Fitting a Minibinder to AP4A Hydrolase

A binder for this site on AP4A hydrolase, from an unclassified member of the Microgenomates group, must cover scattered aromatic and aliphatic side chains while accommodating the charged ones around them. Burying nonpolar surface is favorable, but burying a polar group without a partner is costly. All structures and binding effects here come from calculation rather than experiment.

The target sequence is: MRRVFSAGGAVFKIDRGETLWLIYRAKPSELYPEEIWRLPKGVIDQGESTESAAVREVQEETGVKAEVVKKIVDQRLVFKPRGESEKLFKVVSYFLMRGISEPDNPFSGEETAEVAWRSYKEARQRLSYAGEKKVLDLAAQLV

The starting binder, 65 residues long, is: RLRRRYLKDPEFLRIFREAQRRYLAIQRSEDGPTDEALERFEDWASRAFDRGGFRNGLALWVELQ

In silico complex, binder last:
Amino acid sequence: MRRVFSAGGAVFKIDRGETLWLIYRAKPSELYPEEIWRLPKGVIDQGESTESAAVREVQEETGVKAEVVKKIVDQRLVFKPRGESEKLFKVVSYFLMRGISEPDNPFSGEETAEVAWRSYKEARQRLSYAGEKKVLDLAAQLV
Amino acid sequence: RLRRRYLKDPEFLRIFREAQRRYLAIQRSEDGPTDEALERFEDWASRAFDRGGFRNGLALWVELQ
Repeated sequence: MRRVFSAGGAVFKIDRGETLWLIYRAKPSELYPEEIWRLPKGVIDQGESTESAAVREVQEETGVKAEVVKKIVDQRLVFKPRGESEKLFKVVSYFLMRGISEPDNPFSGEETAEVAWRSYKEARQRLSYAGEKKVLDLAAQLV
Repeated sequence: RLRRRYLKDPEFLRIFREAQRRYLAIQRSEDGPTDEALERFEDWASRAFDRGGFRNGLALWVELQ
């Protein structure tokens, strides 16, 4: 019954021969007091394609305009609470994306404290979630 | 409606933040998120929201991840 579909991306650019990957730090809040570094993603709007959602969410979270290169993977989170017949089901579709343009000024959004372009090694180390590290691993193999 | 009410409730927020802390610990562990660790987290989180009286609390937590 409870289903959430999201889309996002591992966004790369080539800077002086080096591949850099886009990550962002979420603003701390009462819900999320810890520092969290993530790949950009968000909920797919009604009537929106998965690819369009990925492009939109990347721009909303980081200010970066990016284009989809190809699908990487679907990451699933599935829980079945004890004593209930219904599952909790969340899917995030991740795309390999190429950064096209960046904001002129350091980006700060409603939910974004910091945006960074990092090498694969540094981005992987910085990311807070193991699943997103795996997405980045797959993305790096495709570039 | 429940979303707005829950997110203003100090006890809900306390449970929500504890769930976040535990989940991040699993994600950051050297072994990574094993099925066993995620199952223990699910059991704990389900009971924590139930004890607080927050019907569908875990579902909201999942949605907001």

Each design modifies the baseline, the best binder so far. All substitutions are in the binder, and three-letter names refer to the target unless marked otherwise.

The first design changes asparagine 56 to aspartate, in a loop that grazes Arg2. Benchmarked against the baseline, it ranks about equally for predicted binding and is set aside. The aspartate forms a salt bridge with Arg2 and a backbone hydrogen bond with Glu84, but repulsion from that glutamate may cancel the benefit.

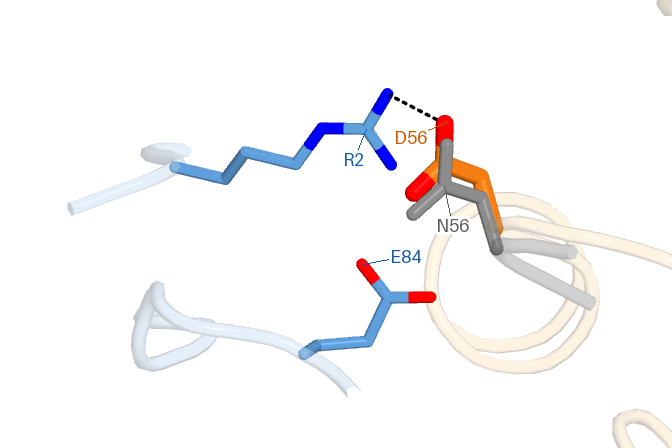
Asparagine 56 to aspartate beside Arg2 and Glu84, with the old side chain gray, the new one orange and target residues blue. Dashes in these pictures mark polar contacts in a single prediction; the discussion ignores those that don't recur across predictions.

The next changes phenylalanine 16 to histidine, where the second helix rests on Leu31 and Tyr32. This variant probably binds about as strongly, by prediction, so the baseline stands. Histidine keeps both contacts and hydrogen-bonds to the Leu31 backbone, perhaps compensating for its greater polarity.

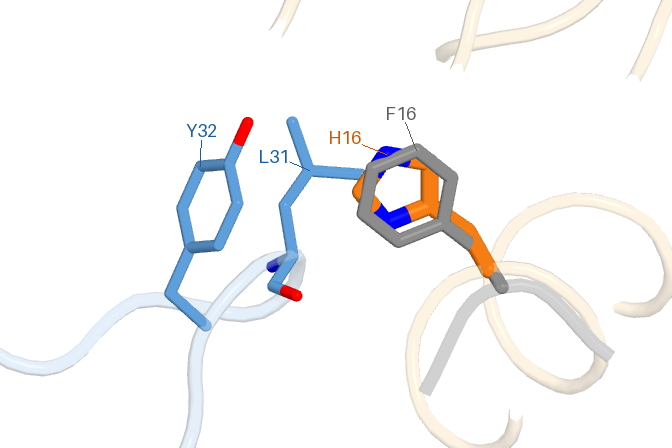
Phenylalanine 16 to histidine, with Leu31 and Tyr32.

In the third helix, the substitution of glutamate 42 to aspartate shortens a side chain that touches Phe79 and Lys80 and hydrogen-bonds to the latter's backbone. All told, the variant is predicted to bind much as before and is not kept. The Phe79 contact and hydrogen bond survive, suggesting that the extra length adds little.

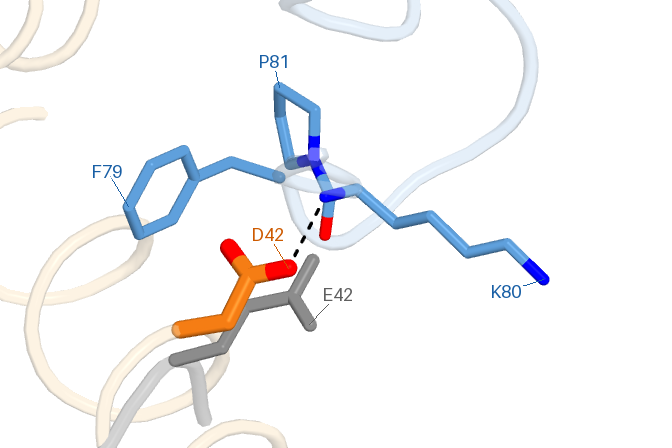
Glutamate 42 to aspartate, with Phe79, Lys80 and Pro81.

Another design combines leucine 24 to phenylalanine with glutamine 27 to serine. The leucine lies against Glu34, Ile36 and Tyr129, while the glutamine touches Tyr129 and hydrogen-bonds to the Ala130 backbone. Against the baseline, the pair ranks far lower for predicted binding and is dropped. No reliable complex emerges. The ring may be too bulky, the serine too short, or both.

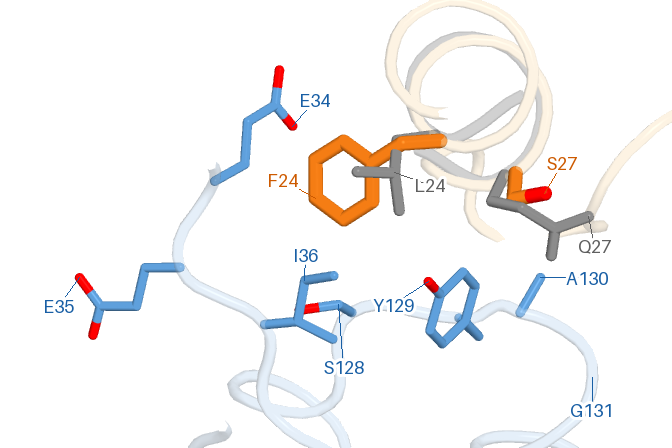
Leucine 24 to phenylalanine and glutamine 27 to serine, with Glu34, Ile36, Tyr129 and Ala130.

Changing arginine 17 to isoleucine replaces a residue that contacts Glu30, Leu31 and Pro33 and hydrogen-bonds to the Glu30 backbone. The variant is expected to bind about as strongly, and arginine stays. Isoleucine loses the hydrogen bond but touches all three residues, so nonpolar contact may suffice here.

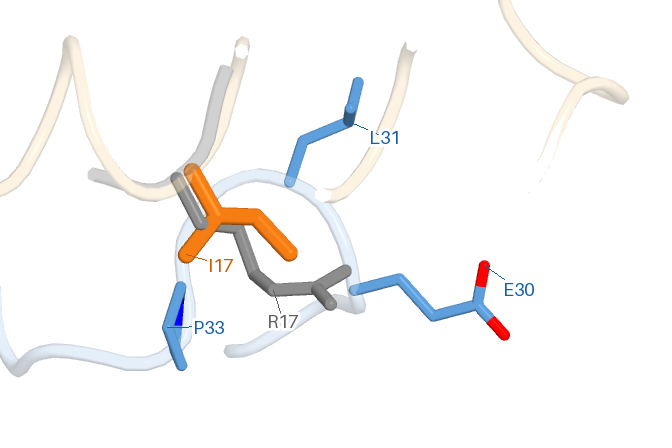
Arginine 17 to isoleucine, with Glu30, Leu31 and Pro33.

Next, glutamine 27 to tryptophan accompanies aspartate 43 to glutamine, altering the contact with Tyr129 and Ala130 and a salt bridge with Arg82. Overall, this variant is predicted to bind far more weakly and is discarded. Its placement is uncertain, and either the large ring or the lost charge could be responsible.

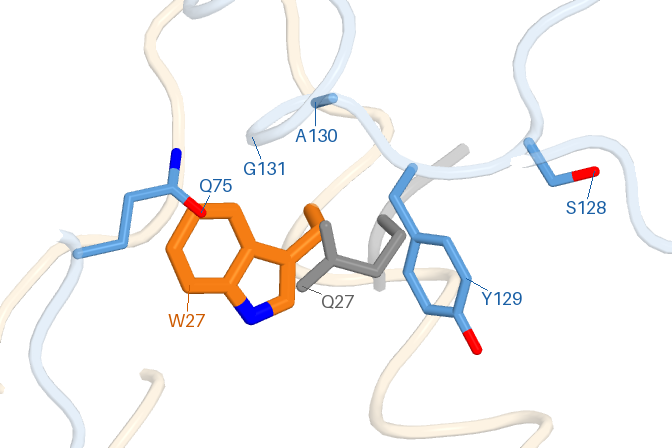
Glutamine 27 to tryptophan, with Ser128, Tyr129 and Ala130.

The following design pairs leucine 13 to isoleucine with phenylalanine 16 to histidine. The leucine only brushes Glu30 and Leu31, while the phenylalanine meets Leu31 and Tyr32. It ranks above the baseline for predicted binding and replaces it. Isoleucine now settles against Glu30 and Leu31, and histidine against Leu31. Since histidine alone changes little, the gain probably comes from the isoleucine's closer fit, alone or together with the histidine.

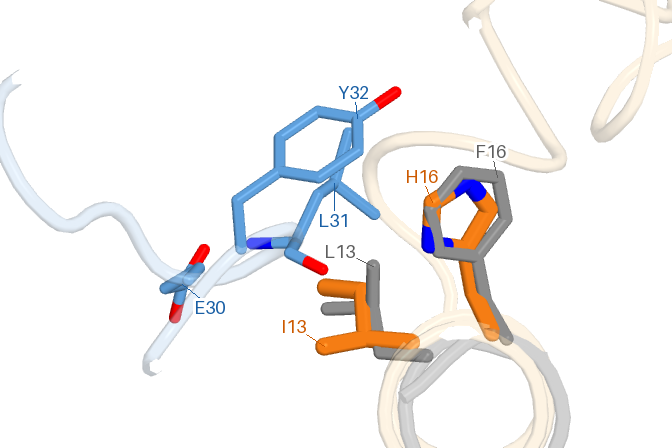
Leucine 13 to isoleucine and phenylalanine 16 to histidine, with Glu30, Leu31 and Tyr32.

Arginine 28 to aspartate is then combined with leucine 58 to isoleucine. The arginine pairs with Glu34 and hydrogen-bonds to the Glu35 backbone, and the leucine, in the fourth helix, touches Pro81 and Leu88. The model suggests weaker binding, so neither is retained. Aspartate finds no steady partner, and isoleucine trades Pro81 for Phe79. Reversing a charge near two glutamates is a plausible cause, though the effects cannot be separated.

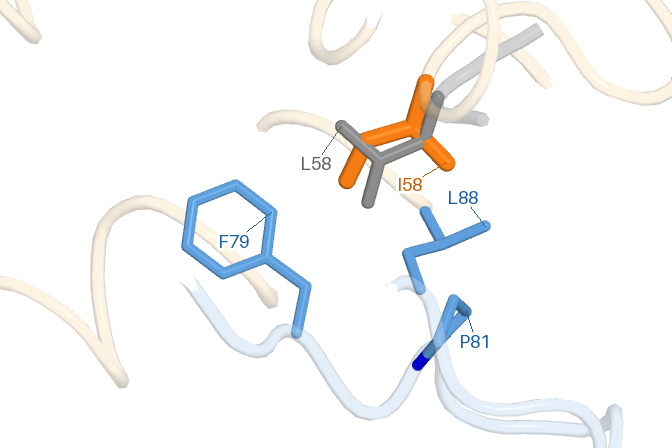
Leucine 58 to isoleucine, with Phe79, Pro81 and Leu88.

Glutamine 27 to tyrosine, with aspartate 43 to alanine, revisits the residues facing Tyr129, Ala130 and Arg82. All told, predicted binding is far weaker, and the baseline stands. The variant cannot be placed with confidence. As in the tryptophan design, a ring at 27 coincides with a lost charge at 43, leaving the cause unresolved.

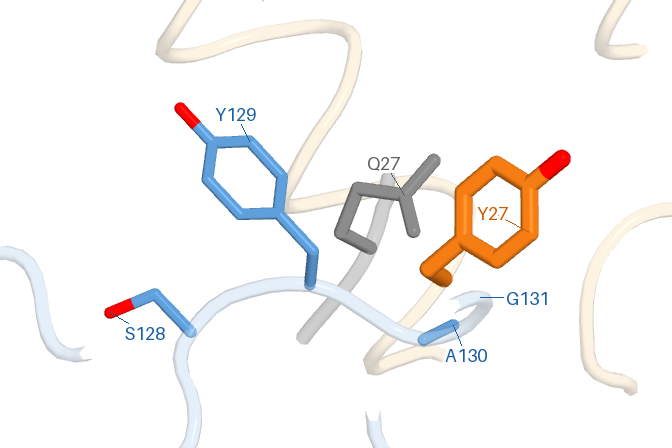
Glutamine 27 to tyrosine, with Ser128, Tyr129 and Ala130.

Asparagine 56 to aspartate returns alongside valine 62 to leucine. Here the asparagine skims Glu84, and the valine contacts Phe79 and Lys90, with a backbone hydrogen bond to the latter. Benchmarked against the baseline, the pair ranks about equally for predicted binding and is not adopted. Aspartate hardly reaches Arg2. Leucine gains Leu77 and Leu88 but gives up Phe79, perhaps an even exchange.

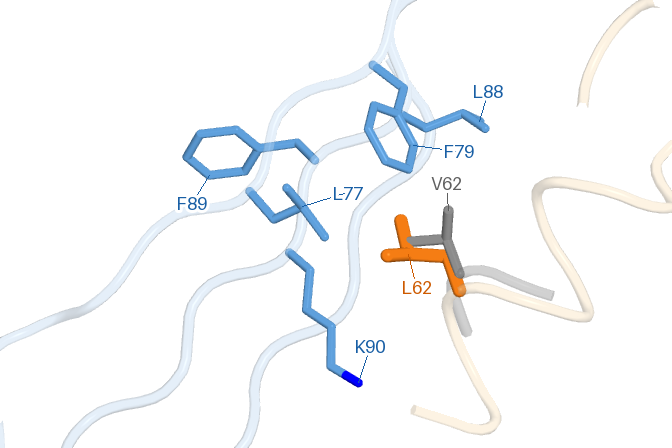
Valine 62 to leucine, with Leu77, Phe79, Leu88 and Lys90.

Leucine 24 to histidine, on its own, alters the side chain lying among Glu34, Ile36 and Tyr129. The variant is expected to bind far less strongly and is dropped. No dependable bound arrangement is found, which suggests that a flat, polar ring suits this partly nonpolar niche poorly.

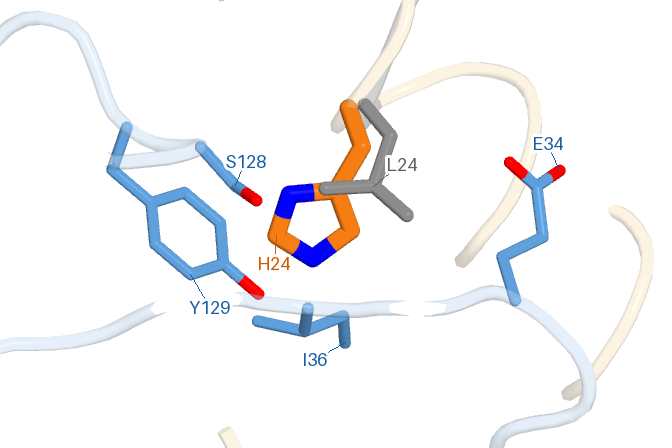
Leucine 24 to histidine, overlaid on the baseline complex, with Glu34, Ile36 and Tyr129.

Another design joins alanine 59 to isoleucine with glutamate 63 to lysine. The alanine touches Arg2 and Leu88, and the glutamate touches Val4. Taken together, they weaken predicted binding and are not kept. Isoleucine retains only Leu88, lysine still meets Val4, and the binder's Gln65 loses a backbone hydrogen bond to Lys90. Added bulk or a positive charge near Arg2 could be the cause.

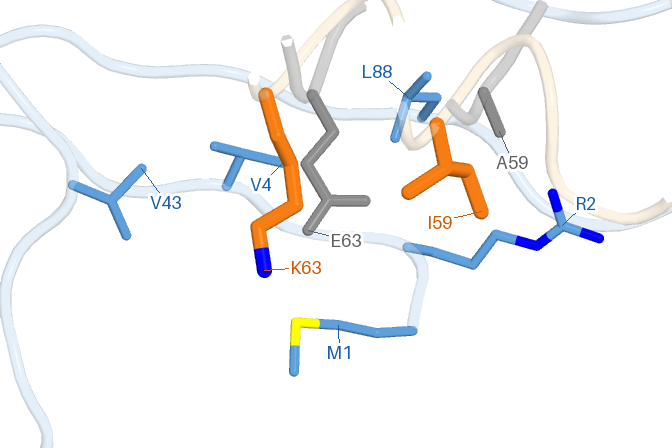
Alanine 59 to isoleucine and glutamate 63 to lysine, with Arg2, Val4 and Leu88.

Valine 62 to phenylalanine enlarges the residue touching Phe79 and Lys90. This variant ranks higher for predicted binding and becomes the baseline. The ring spans Leu77, Phe79, Leu88, Phe89 and Lys90, and the backbone hydrogen bond persists. It seems to cover a hydrophobic patch that valine and leucine each reach only in part.

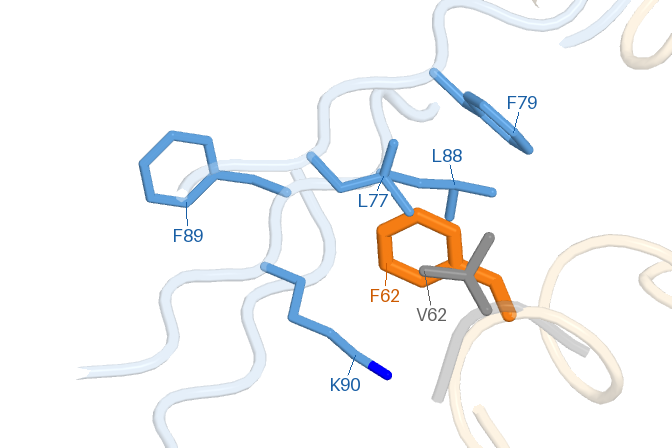
Valine 62 to phenylalanine, with Leu77, Phe79, Leu88, Phe89 and Lys90.

Glutamine 20 to histidine changes a residue that rests on Tyr32 and hydrogen-bonds to Tyr129. The variant is predicted to bind more strongly and is carried forward. Histidine preserves both interactions and adds Ile36, although the binder's Arg28 loses its salt bridge. The ring probably improves packing while still satisfying the tyrosine.

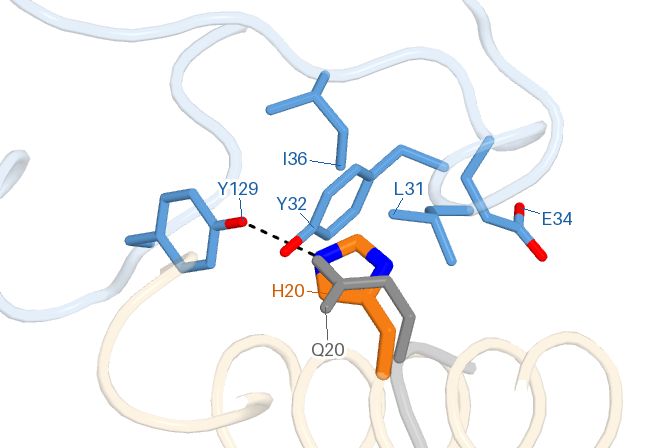
Glutamine 20 to histidine, with Tyr32, Ile36 and Tyr129.

Leucine 24 to isoleucine moves a methyl branch in the side chain that meets Glu34, Ile36 and Tyr129. All told, the variant is computed to bind more weakly, so leucine stays. Isoleucine loses Glu34, suggesting that shape matters here as well as hydrophobicity.

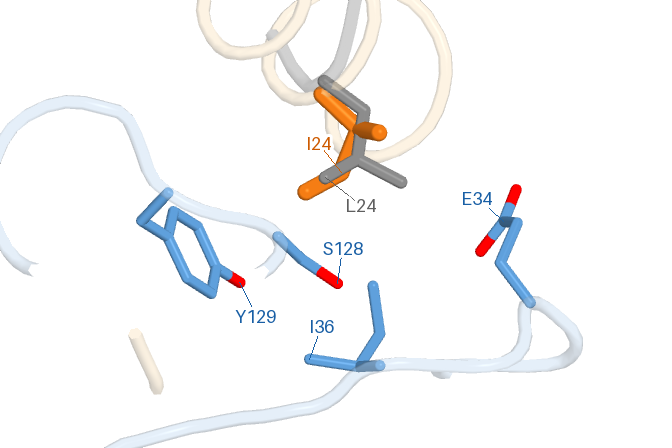
Leucine 24 to isoleucine, with Glu34, Ile36 and Tyr129.

Asparagine 56 to aspartate is tested on the current baseline, where the asparagine lightly touches Arg2. It ranks about equally for predicted binding and is left out. Aspartate merely grazes Ser85, consistent with a peripheral position that has no fixed partner.

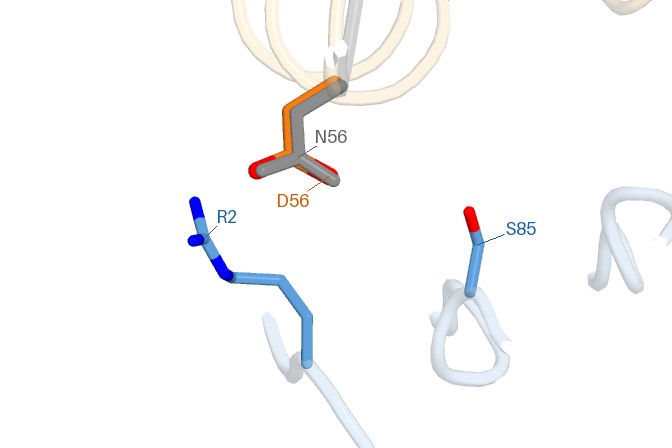
Asparagine 56 to aspartate, with Arg2 and Ser85.

Glutamate 42 to lysine reverses the charge of a residue touching Phe79, Lys80 and Pro81 and hydrogen-bonding to the Lys80 backbone. The variant is expected to bind more strongly and becomes the baseline. Lysine keeps only Phe79, so its own contacts do not explain the gain. A small repositioning may contribute, as the binder's Ala59 now reaches Phe79 and its Asn56 hydrogen-bonds to Ser85.

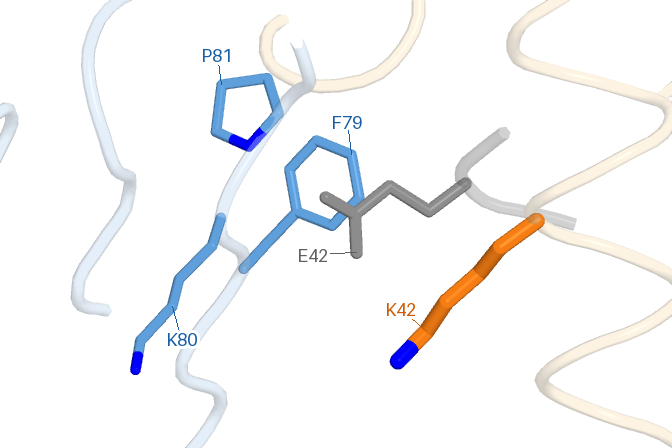
Glutamate 42 to lysine, with Phe79, Lys80 and Pro81.

This design is the best overall, with a confidently modelled interface and far stronger predicted binding than the start. It carries isoleucine 13, histidine 16, histidine 20, lysine 42 and phenylalanine 62.

Its sequence is: RLRRRYLKDPEFIRIHREAHRRYLAIQRSEDGPTDEALERFKDWASRAFDRGGFRNGLALWFELQ

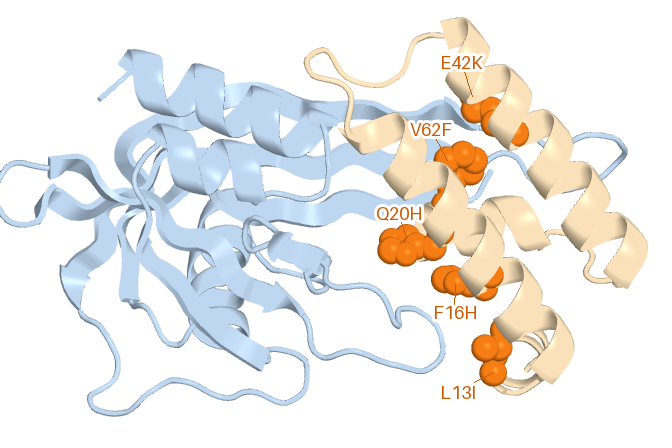
The final complex, with the target pale blue, the binder pale orange and the substituted side chains as orange spheres.

The predictions favor a binder that grips two regions. In the second helix, they favor isoleucine 13 with histidine 16 against the Glu30 to Tyr32 loop, a hydrogen-bonding ring at 20 between Tyr32 and Tyr129, and leucine at 24. Across the site, they favor an aromatic side chain at 62 on Leu77 and Phe79, with lysine at 42 also beside Phe79. Positions 17 and 56 tolerate the alternatives tried.

The predictions disfavor histidine or isoleucine at 24. They also suggest caution in replacing glutamine 27 or aspartate 43, reversing the charge at 28 or 63, or placing isoleucine at 58 or 59, although these warnings rest on paired substitutions.